# A minibinder against an iron-molybdenum cofactor biosynthesis protein

The target was the dinitrogenase iron-molybdenum cofactor biosynthesis protein of Eggerthella sinensis, or possibly one domain of it. Its site consisted of an exposed strand, the loop that followed and a neighbouring helix, which together presented backbone hydrogen-bonding groups beside a nonpolar patch with a charged rim.

Target sequence: MRIAVASEGLDVSPYFRHCASFTCYKIECGIIVECQNMPNPHQTPARLAAVLRELDVNTLITGTIERDTVDALRAADIDVVANQKGSARAAAEAHLAHTLIGSDEWHSDEEGRNAVEA

Starting binder, 93 residues: SEELRKNLGIDKEEEEPPGWMFVWKMKSGKLKLIYFDKNNEPRAEEITIEEFLEIYEELLKKYPGEKIISISLGPESINKILTVEQARKILEQ

A model of the two together, with the target as the first chain:
Amino acid sequence: MRIAVASEGLDVSPYFRHCASFTCYKIECGIIVECQNMPNPHQTPARLAAVLRELDVNTLITGTIERDTVDALRAADIDVVANQKGSARAAAEAHLAHTLIGSDEWHSDEEGRNAVEA
Amino acid sequence: SEELRKNLGIDKEEEEPPGWMFVWKMKSGKLKLIYFDKNNEPRAEEITIEEFLEIYEELLKKYPGEKIISISLGPESINKILTVEQARKILEQ
């Protein structure tokens, strides 16, 4: 899967519509393993969503974004994390950390209990 | 590549340039070409560097002075029109 960040250089773009590019981070085992840049295709929201799906993007991180664009992305099963700023990579890493930490409650007592040691 | 040429509409006359396309260099050393096909549907296809350079050369001849293809080697894109040899050097590094 990939996380895309609407980007201006190495930073989160303050405005989705006018971003220079999408920085796409490939995720494996909860970490970033590759990074590529997709120039903004300047397409309708629905067509952009289709492009992002073709690239296996499941999450878009951005600054300000229009509601119709959010709706188009969500209709394509792309999660939207809006109103972000700062480093694009840091924003992607923060999202990964939040996803893992937010799911930890089911971890508590069921892992590895009663394991027999050598 | 015959199917790729068909999907790109390269052999059609008087057509406008393909609306948008770009290529990623993957860790594997292969390329991923992302484009809209003749039916305006997005596609992402794995191709070799040589396959890409053949297509790139044809597009440069057909649409001189047009920035049709972006090349990405990590978090940034190259913002100028490259010759075939410049593109080869970048993709093969």

All structures and effects on binding described here were predicted by computation, and none was measured in a laboratory.

At the outset, binder Trp20, Phe22 and Trp24 lay along the target's strand and loop, while binder Ile34, Phe36, Pro42 and Ala44 faced its helix. Binder Ser72, Gly74 and Ser77 made hydrogen bonds with target Asn37. Each step applied its changes to the incumbent, the best design up to that point, and was judged against it.

## The periphery and the binder's first strand

Under P64A, the predicted affinity of the binder moved downward. Neither proline nor alanine at this binder loop position had a steady contact with the target. Elsewhere, binder Pro42 left target Val51 and binder Ala44 lost its backbone hydrogen bond to target Glu54, although binder Ser72 gained contact with target Pro39. Proline restrains a backbone, so its removal may have acted indirectly. The starting design remained the incumbent.

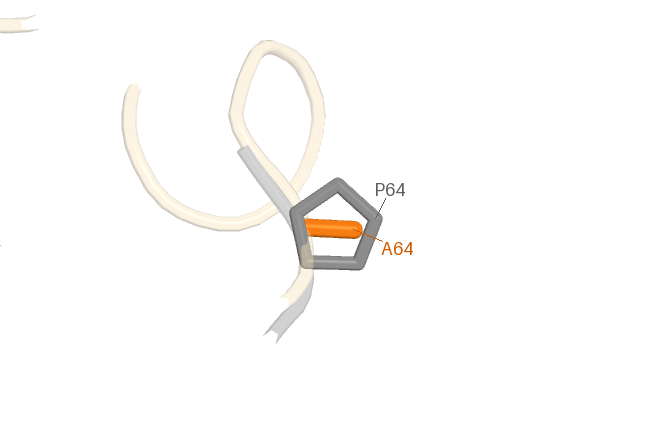
P64A is shown with the old binder laid onto the new pose, the old side chain gray and the new one orange, while target residues, blue in close-ups, are too distant to be drawn. In every panel, a dashed line is a polar contact in that particular model; a bond that most other predictions lack is treated as absent in the text.

The L73S variant was modelled to associate less readily than the incumbent. Position 73, in the binder's fourth strand, made no lasting target contact in either form. Yet binder Trp24 lost its hydrogen bond to the backbone of target Asn37, and the links to target Val51 and Glu54 broke as in the previous step. The leucine plausibly supported the binder's own fold in a way that a small polar serine could not.

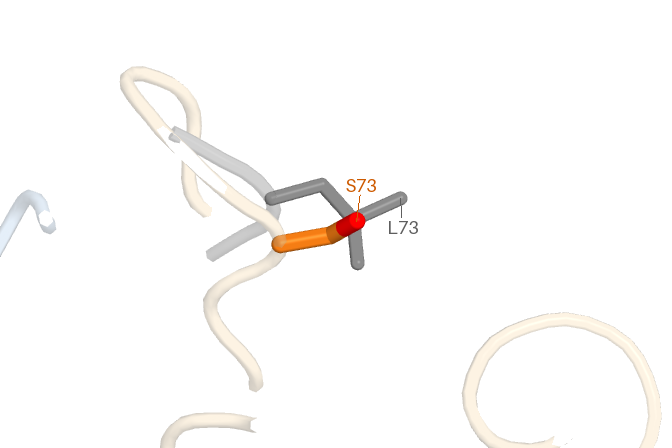
L73S is shown with no target residue near enough to be drawn.

The expectation for A44P with S70Q was that they weakened binding, and the pair was set aside. In the binder's third strand, Pro44 still rested against target Glu54 but lacked alanine's backbone hydrogen bond, consistent with proline having no amide hydrogen. Binder Ser70 had only grazed target Pro39, and Gln70 found no steady partner. The backbone bond from binder Lys27 to target Glu34 also disappeared. The two changes could not be judged separately.

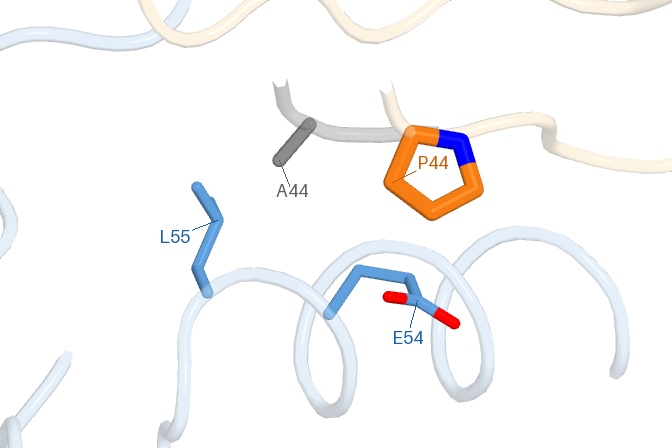
A44P is shown beside target Glu54 and Leu55.

Computed for M26E with E66S was essentially unaltered binding. In the binder's first strand, Met26 had lain against target Gln36, whereas Glu26 formed a salt bridge with target Arg2. Binder loop position 66 stayed clear of the target. The new ion pair may have been offset by the loss of hydrogen bonds from binder Trp24 to target Asn37 and from binder Ala44 to target Glu54. Neither change was kept.

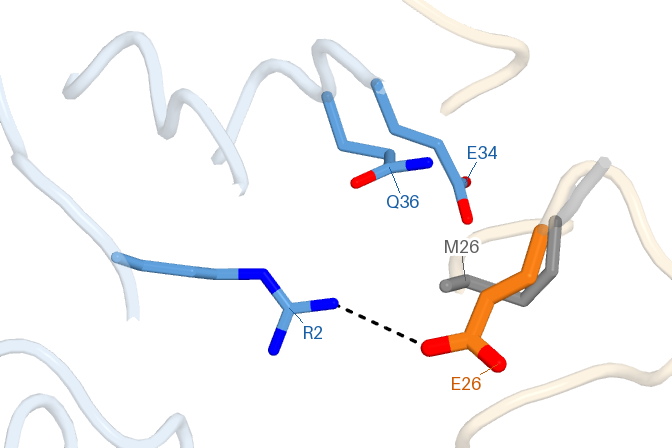
M26E is shown with target Arg2, Glu34 and Gln36.

F22N with P64A merited a look, because the pair greatly improved predicted binding. Asn22, in the binder's first strand, touched target Met38 and Pro39 as phenylalanine had, and binder Ala64 remained out of contact. Binder Lys25 gained a backbone hydrogen bond to target Gln36, and binder Phe36 reached target Pro41. In exchange, binder Trp20 left target Val51, and binder Ala44 lost its bond to target Glu54.

Since P64A alone had been unfavorable, the gain probably came from F22N, either by itself or in combination. A smaller side chain may have let the binder's strand settle better along the target's. The variant became the incumbent, carrying both changes forward.

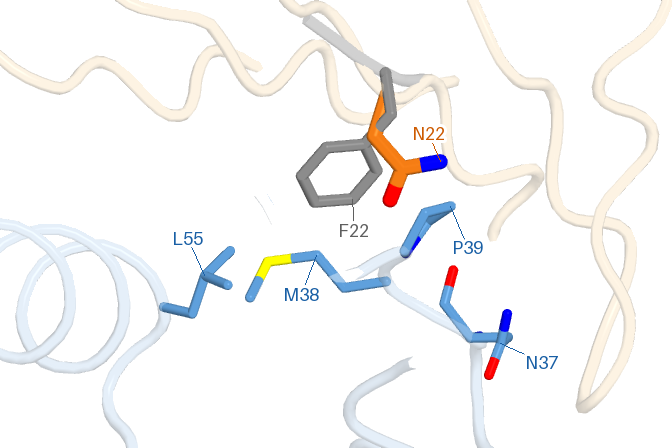
F22N is shown with target Asn37, Met38, Pro39 and Leu55.

## The aromatic residues and the strand edge

Predicted affinity following F36Y and S77Y turned out much lower. Tyr36, in the binder's second strand, kept phenylalanine's contacts with target Pro41, Gln43, Arg47 and Val51 and added a hydrogen bond to the backbone of Arg47. In the binder's fifth strand, Ser77 had bonded to the backbone and side chain of target Asn37, which Tyr77 merely brushed. Binder Gly74 also lost its backbone pairing with that asparagine. A bulky ring may have pried this region apart, though the step did not isolate either change.

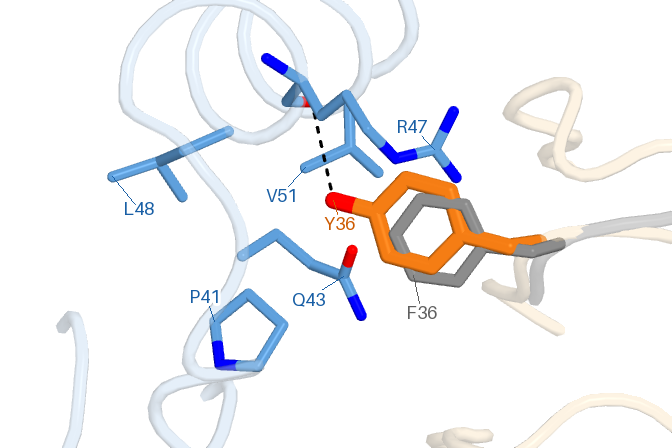
F36Y is shown with target Pro41, Gln43, Arg47, Leu48 and Val51.

Under F36E and N40G, the modelled affinity moved sharply downward. Binder Phe36 had spanned the target's loop and helix, and Asn40, in the binder's third strand, had met target Arg47 through packing and a backbone hydrogen bond. The variant could not be placed reliably, so its contacts were unknown. A carboxylate would be poorly suited to target Pro41 and Val51, and glycine may have loosened the binder's strand.

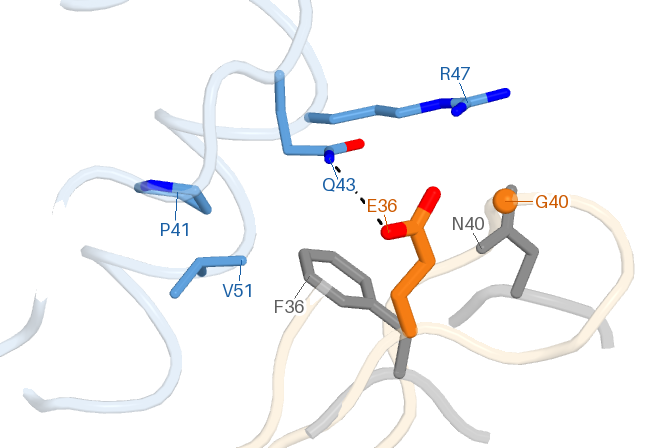
F36E and N40G are shown with target Pro41, Gln43, Arg47 and Val51.

The W24Y variant was predicted to associate far less readily than the incumbent. Trp24, in the binder's first strand, had covered target Arg2, Cys24, Gln36 and Leu55 while hydrogen bonding to the backbone of target Asn37. With tyrosine, no dependable bound arrangement emerged. This lone change suggested that an aromatic ring was not enough, and that the site depended on the breadth and shape of the indole.

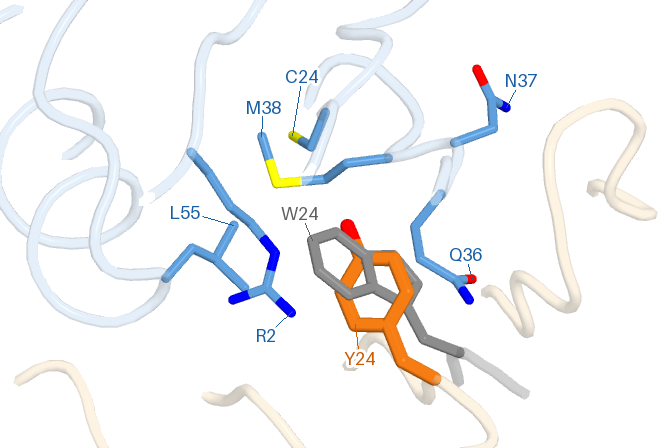
W24Y is shown with target Arg2, Cys24, Gln36, Asn37, Met38 and Leu55.

The best estimate was that K27E left predicted binding about unchanged, and it was not adopted. This binder loop residue bonded to target Glu34 through its backbone, and glutamate preserved that bond while also resting against the same residue. A contact made by the main chain can survive a reversal of side-chain charge, which probably explained the tolerance.

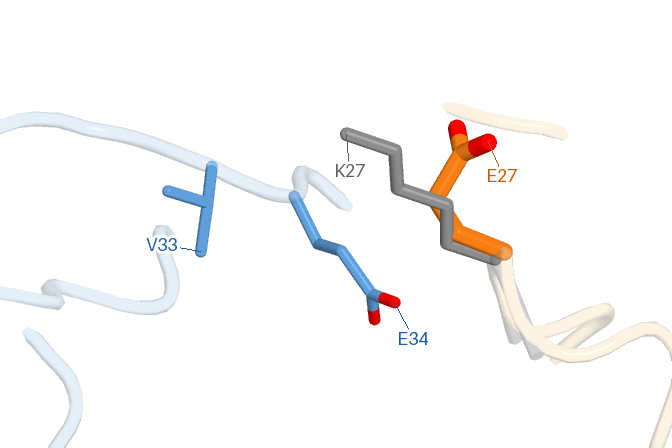
K27E is shown beside target Val33 and Glu34.

Computed for F36Y alone was much weaker binding. This time binder Tyr36 held none of phenylalanine's contacts with the target's loop and helix, and binder Ser77 lost its bond to the backbone of target Asn37. Tyrosine had thus fared badly both when it stayed in the site, alongside S77Y, and when it did not. Its hydroxyl may have been costly to accommodate even where a hydrogen bond was available.

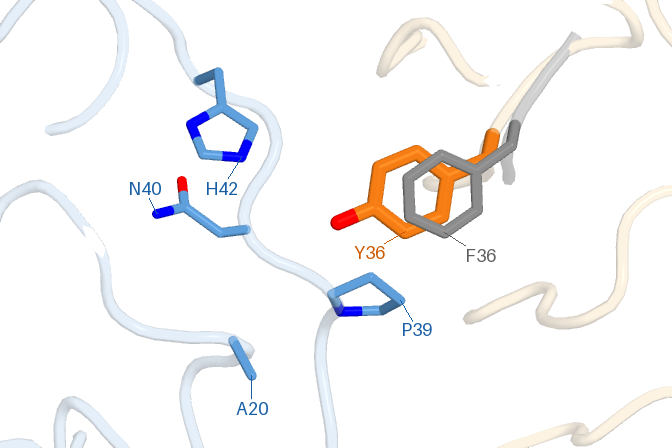
F36Y is shown with the old binder laid onto the new pose, near target Ala20, Pro39, Asn40 and His42.

K25Q with K27E merited a look, because the pair severely impaired predicted binding. Lys25, in the binder's first strand, had made a backbone hydrogen bond to target Gln36, which Gln25 scarcely reached. Binder Glu27 kept its backbone bond to target Glu34, but their negative charges now lay close together. Binder Phe36 lost target Pro41, while binder Ser70 gained target Pro39. Because K27E alone had been neutral, the likely cause was K25Q or the removal of both lysines together.

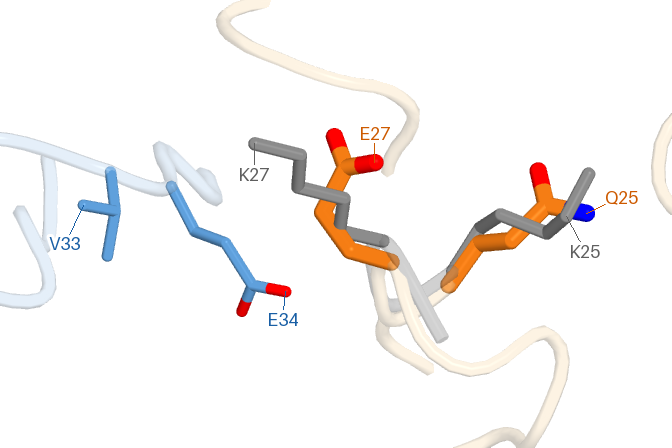
K27E and K25Q are shown with target Val33 and Glu34.

Modelled affinity following W20A turned out far lower. From a binder loop, Trp20 had lain across target Met38 and Pro41, and the alanine variant had no trustworthy placement. Methionine and proline both pack well against aromatic faces, and a methyl group presumably left too much of that surface uncovered.

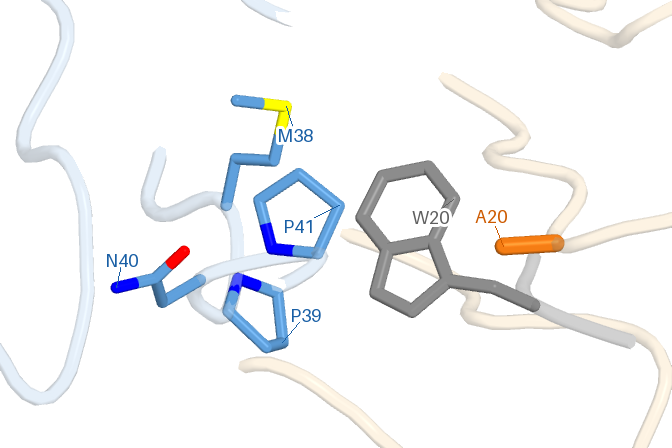
W20A is shown with target Met38, Pro39, Asn40 and Pro41.

Under F36L, the predicted affinity fell steeply. Binder Phe36 had touched target Pro41, Gln43, Arg47 and Val51, whereas the leucine variant gave no reliable complex to inspect. Leucine is nonpolar too, so the result pointed to a need for the reach and flatness of the phenyl ring. The incumbent still carried only F22N and P64A.

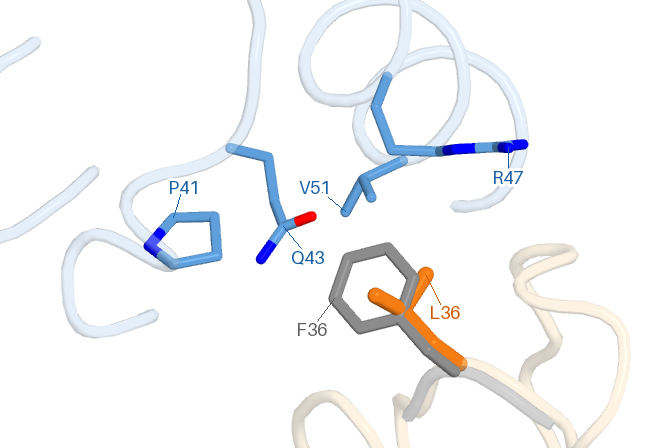
F36L is shown with target Pro41, Gln43, Arg47 and Val51.

## Around target Asn37 and the adjoining nonpolar patch

The S77V variant was predicted to associate more readily than the incumbent. Binder Ser77 had hydrogen bonded to target Asn37, while Val77 instead fitted against target Asn37 and Pro39. Binder Trp24 gave up its bond to the asparagine's backbone, but the backbone of binder Pro75 gained a bond to that target residue. Binder Trp24 and Ile34 also both came against target Met38.

Hydrogen bonds at an interface must compete with water, so exchanging some for closer packing can be profitable. Compact valine seemed to allow this, whereas the larger tyrosine tried earlier had made little contact. S77V joined F22N and P64A in the new incumbent.

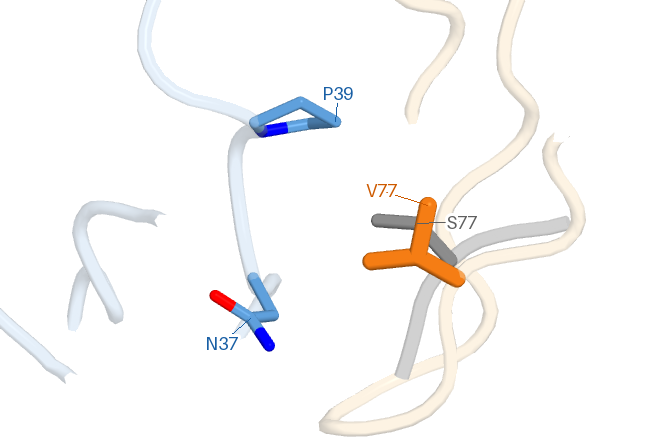
S77V is shown beside target Asn37 and Pro39.

The expectation for W20F with P42E was that they greatly weakened binding. Binder Trp20 had covered target Met38 and Pro41, and Pro42, in the binder's third strand, had sat on Ala50 and Val51 of the target's helix. The variant's position was too uncertain to assign contacts. Either the smaller ring or a charge facing nonpolar helix residues could have been responsible.

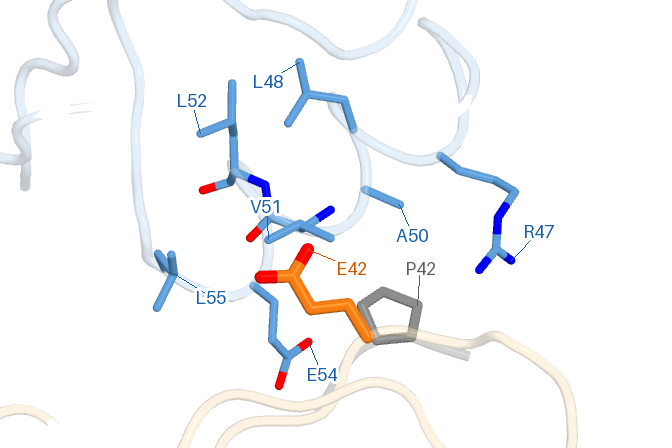
P42E is shown with the variant laid onto the earlier design's pose, near target Arg47, Leu48, Ala50, Val51, Leu52, Glu54 and Leu55.

Computed for I34V with I49L was far weaker binding. Ile34, in the binder's second strand, had bridged target Met38 and Leu55, while Ile49, in its second helix, had no steady target contact. No convincing complex was obtained despite the conservative nature of both changes. Valine may have left a gap at the interface, or leucine may have disturbed the binder's internal packing.

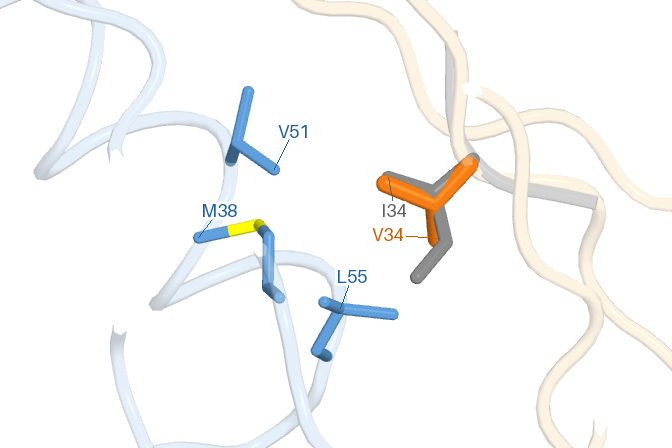
I34V is shown with target Met38, Val51 and Leu55.

F36L merited another look, now alongside binder Val77, because it again badly impaired predicted binding. Binder Leu36 retained target Arg47 but not phenylalanine's contacts with target Pro41, Gln43 and Val51. Binder Asn22 also parted from target Pro39, and binder Ile34 from target Met38, although binder Trp20 reached target Val51. This supported the inference that leucine could not span the target's loop and helix.

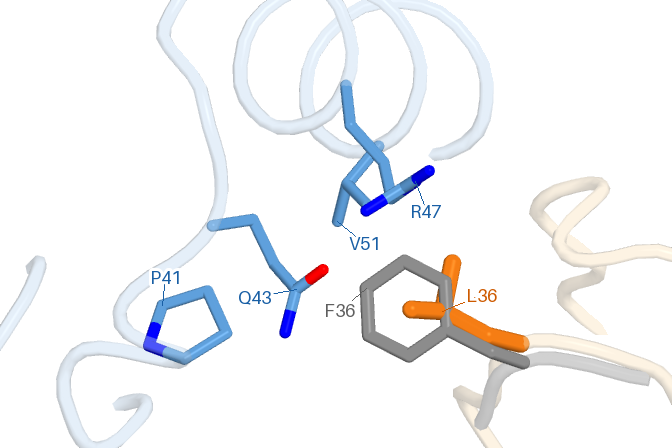
F36L is shown among target Pro41, Gln43, Arg47 and Val51.

Predicted affinity following W24Y and A44V turned out much lower. Binder Trp24 had contacted target Arg2, Cys24, Gln36, Met38 and Leu55, and binder Ala44 had touched target Glu54. The variant had no well-defined placement. W24Y had caused a similar loss alone and was the likelier cause, leaving the effect of A44V unknown. As the incumbent's tryptophan no longer bonded to target Asn37, its value appeared to lie mainly in packing.

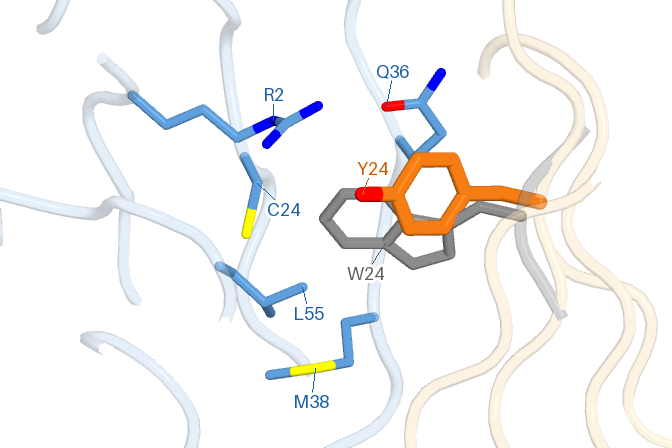
W24Y is shown with the variant laid onto the earlier design's pose, near target Arg2, Cys24, Gln36, Met38 and Leu55.

Under W20V and N22F, the modelled affinity moved far downward. Binder Val20 only skimmed target Pro41 and Gln43, where tryptophan had covered target Met38 and Pro41. The restored binder Phe22 touched target Met38 but lost asparagine's contact with target Pro39. Binder Trp24 regained its bond to the backbone of target Asn37, yet it and binder Ile34 left target Met38, and binder Phe36 left target Pro41. Earlier steps cast suspicion on both changes, and neither was kept.

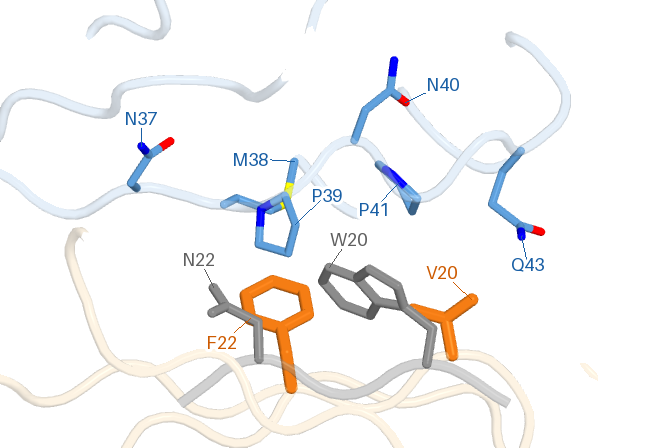
W20V and N22F are shown with target Asn37, Met38, Pro39, Asn40, Pro41 and Gln43.

## The interface as a whole

The best design carried F22N, P64A and S77V. It was predicted to bind far better than the starting design, and its interface was modelled with confidence.

Final sequence: SEELRKNLGIDKEEEEPPGWMNVWKMKSGKLKLIYFDKNNEPRAEEITIEEFLEIYEELLKKYAGEKIISISLGPEVINKILTVEQARKILEQ

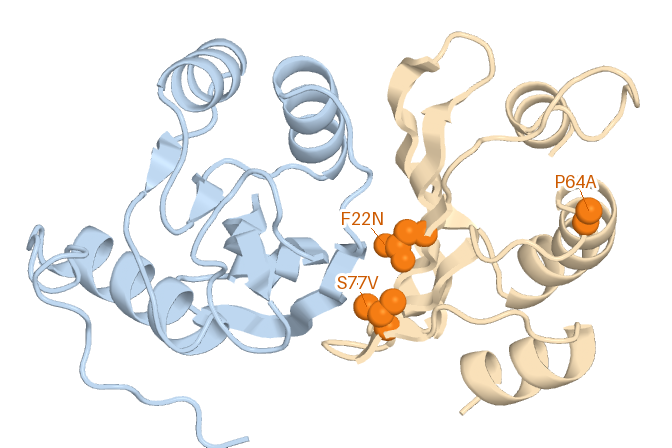
The whole final complex is shown with the target pale blue, the binder pale orange and the side chains that differ from the start as orange spheres.

The predictions favored a binder with specific aromatic residues over the target's nonpolar patch. These were tryptophan at binder position 20 against target Met38 and Pro41, tryptophan at 24 between the target's strands and Leu55, and phenylalanine at 36 across its loop and helix. Every variant that replaced one of them fared much worse, even when the substitute was tyrosine or leucine. Binder Ile34 and Pro42 completed this surface, although each was changed only as part of a pair.

Beside these rings, the predictions favored compact side chains: asparagine over phenylalanine at binder position 22, and valine over serine at 77. Along the target's strand, they favored hydrogen bonds involving the main chain, from binder Lys25 and Lys27 to target Gln36 and Glu34, and from binder Ser72, Gly74 and Pro75 to target Asn37. Binder Asn40 held target Arg47 at the helix, while Ala64 was carried along without evidence of a benefit of its own.

The changes to avoid, by these predictions, were shrinking or adding polarity to the three aromatic anchors, replacing binder Lys25 and Lys27 together, and putting serine in place of binder Leu73. Glutamate facing the nonpolar patch and a large ring at binder position 77 were also suspect, though never tested alone. A new salt bridge or hydrogen bond did not ensure better predicted binding, and the variants that advanced all kept the aromatic anchors seated on the target.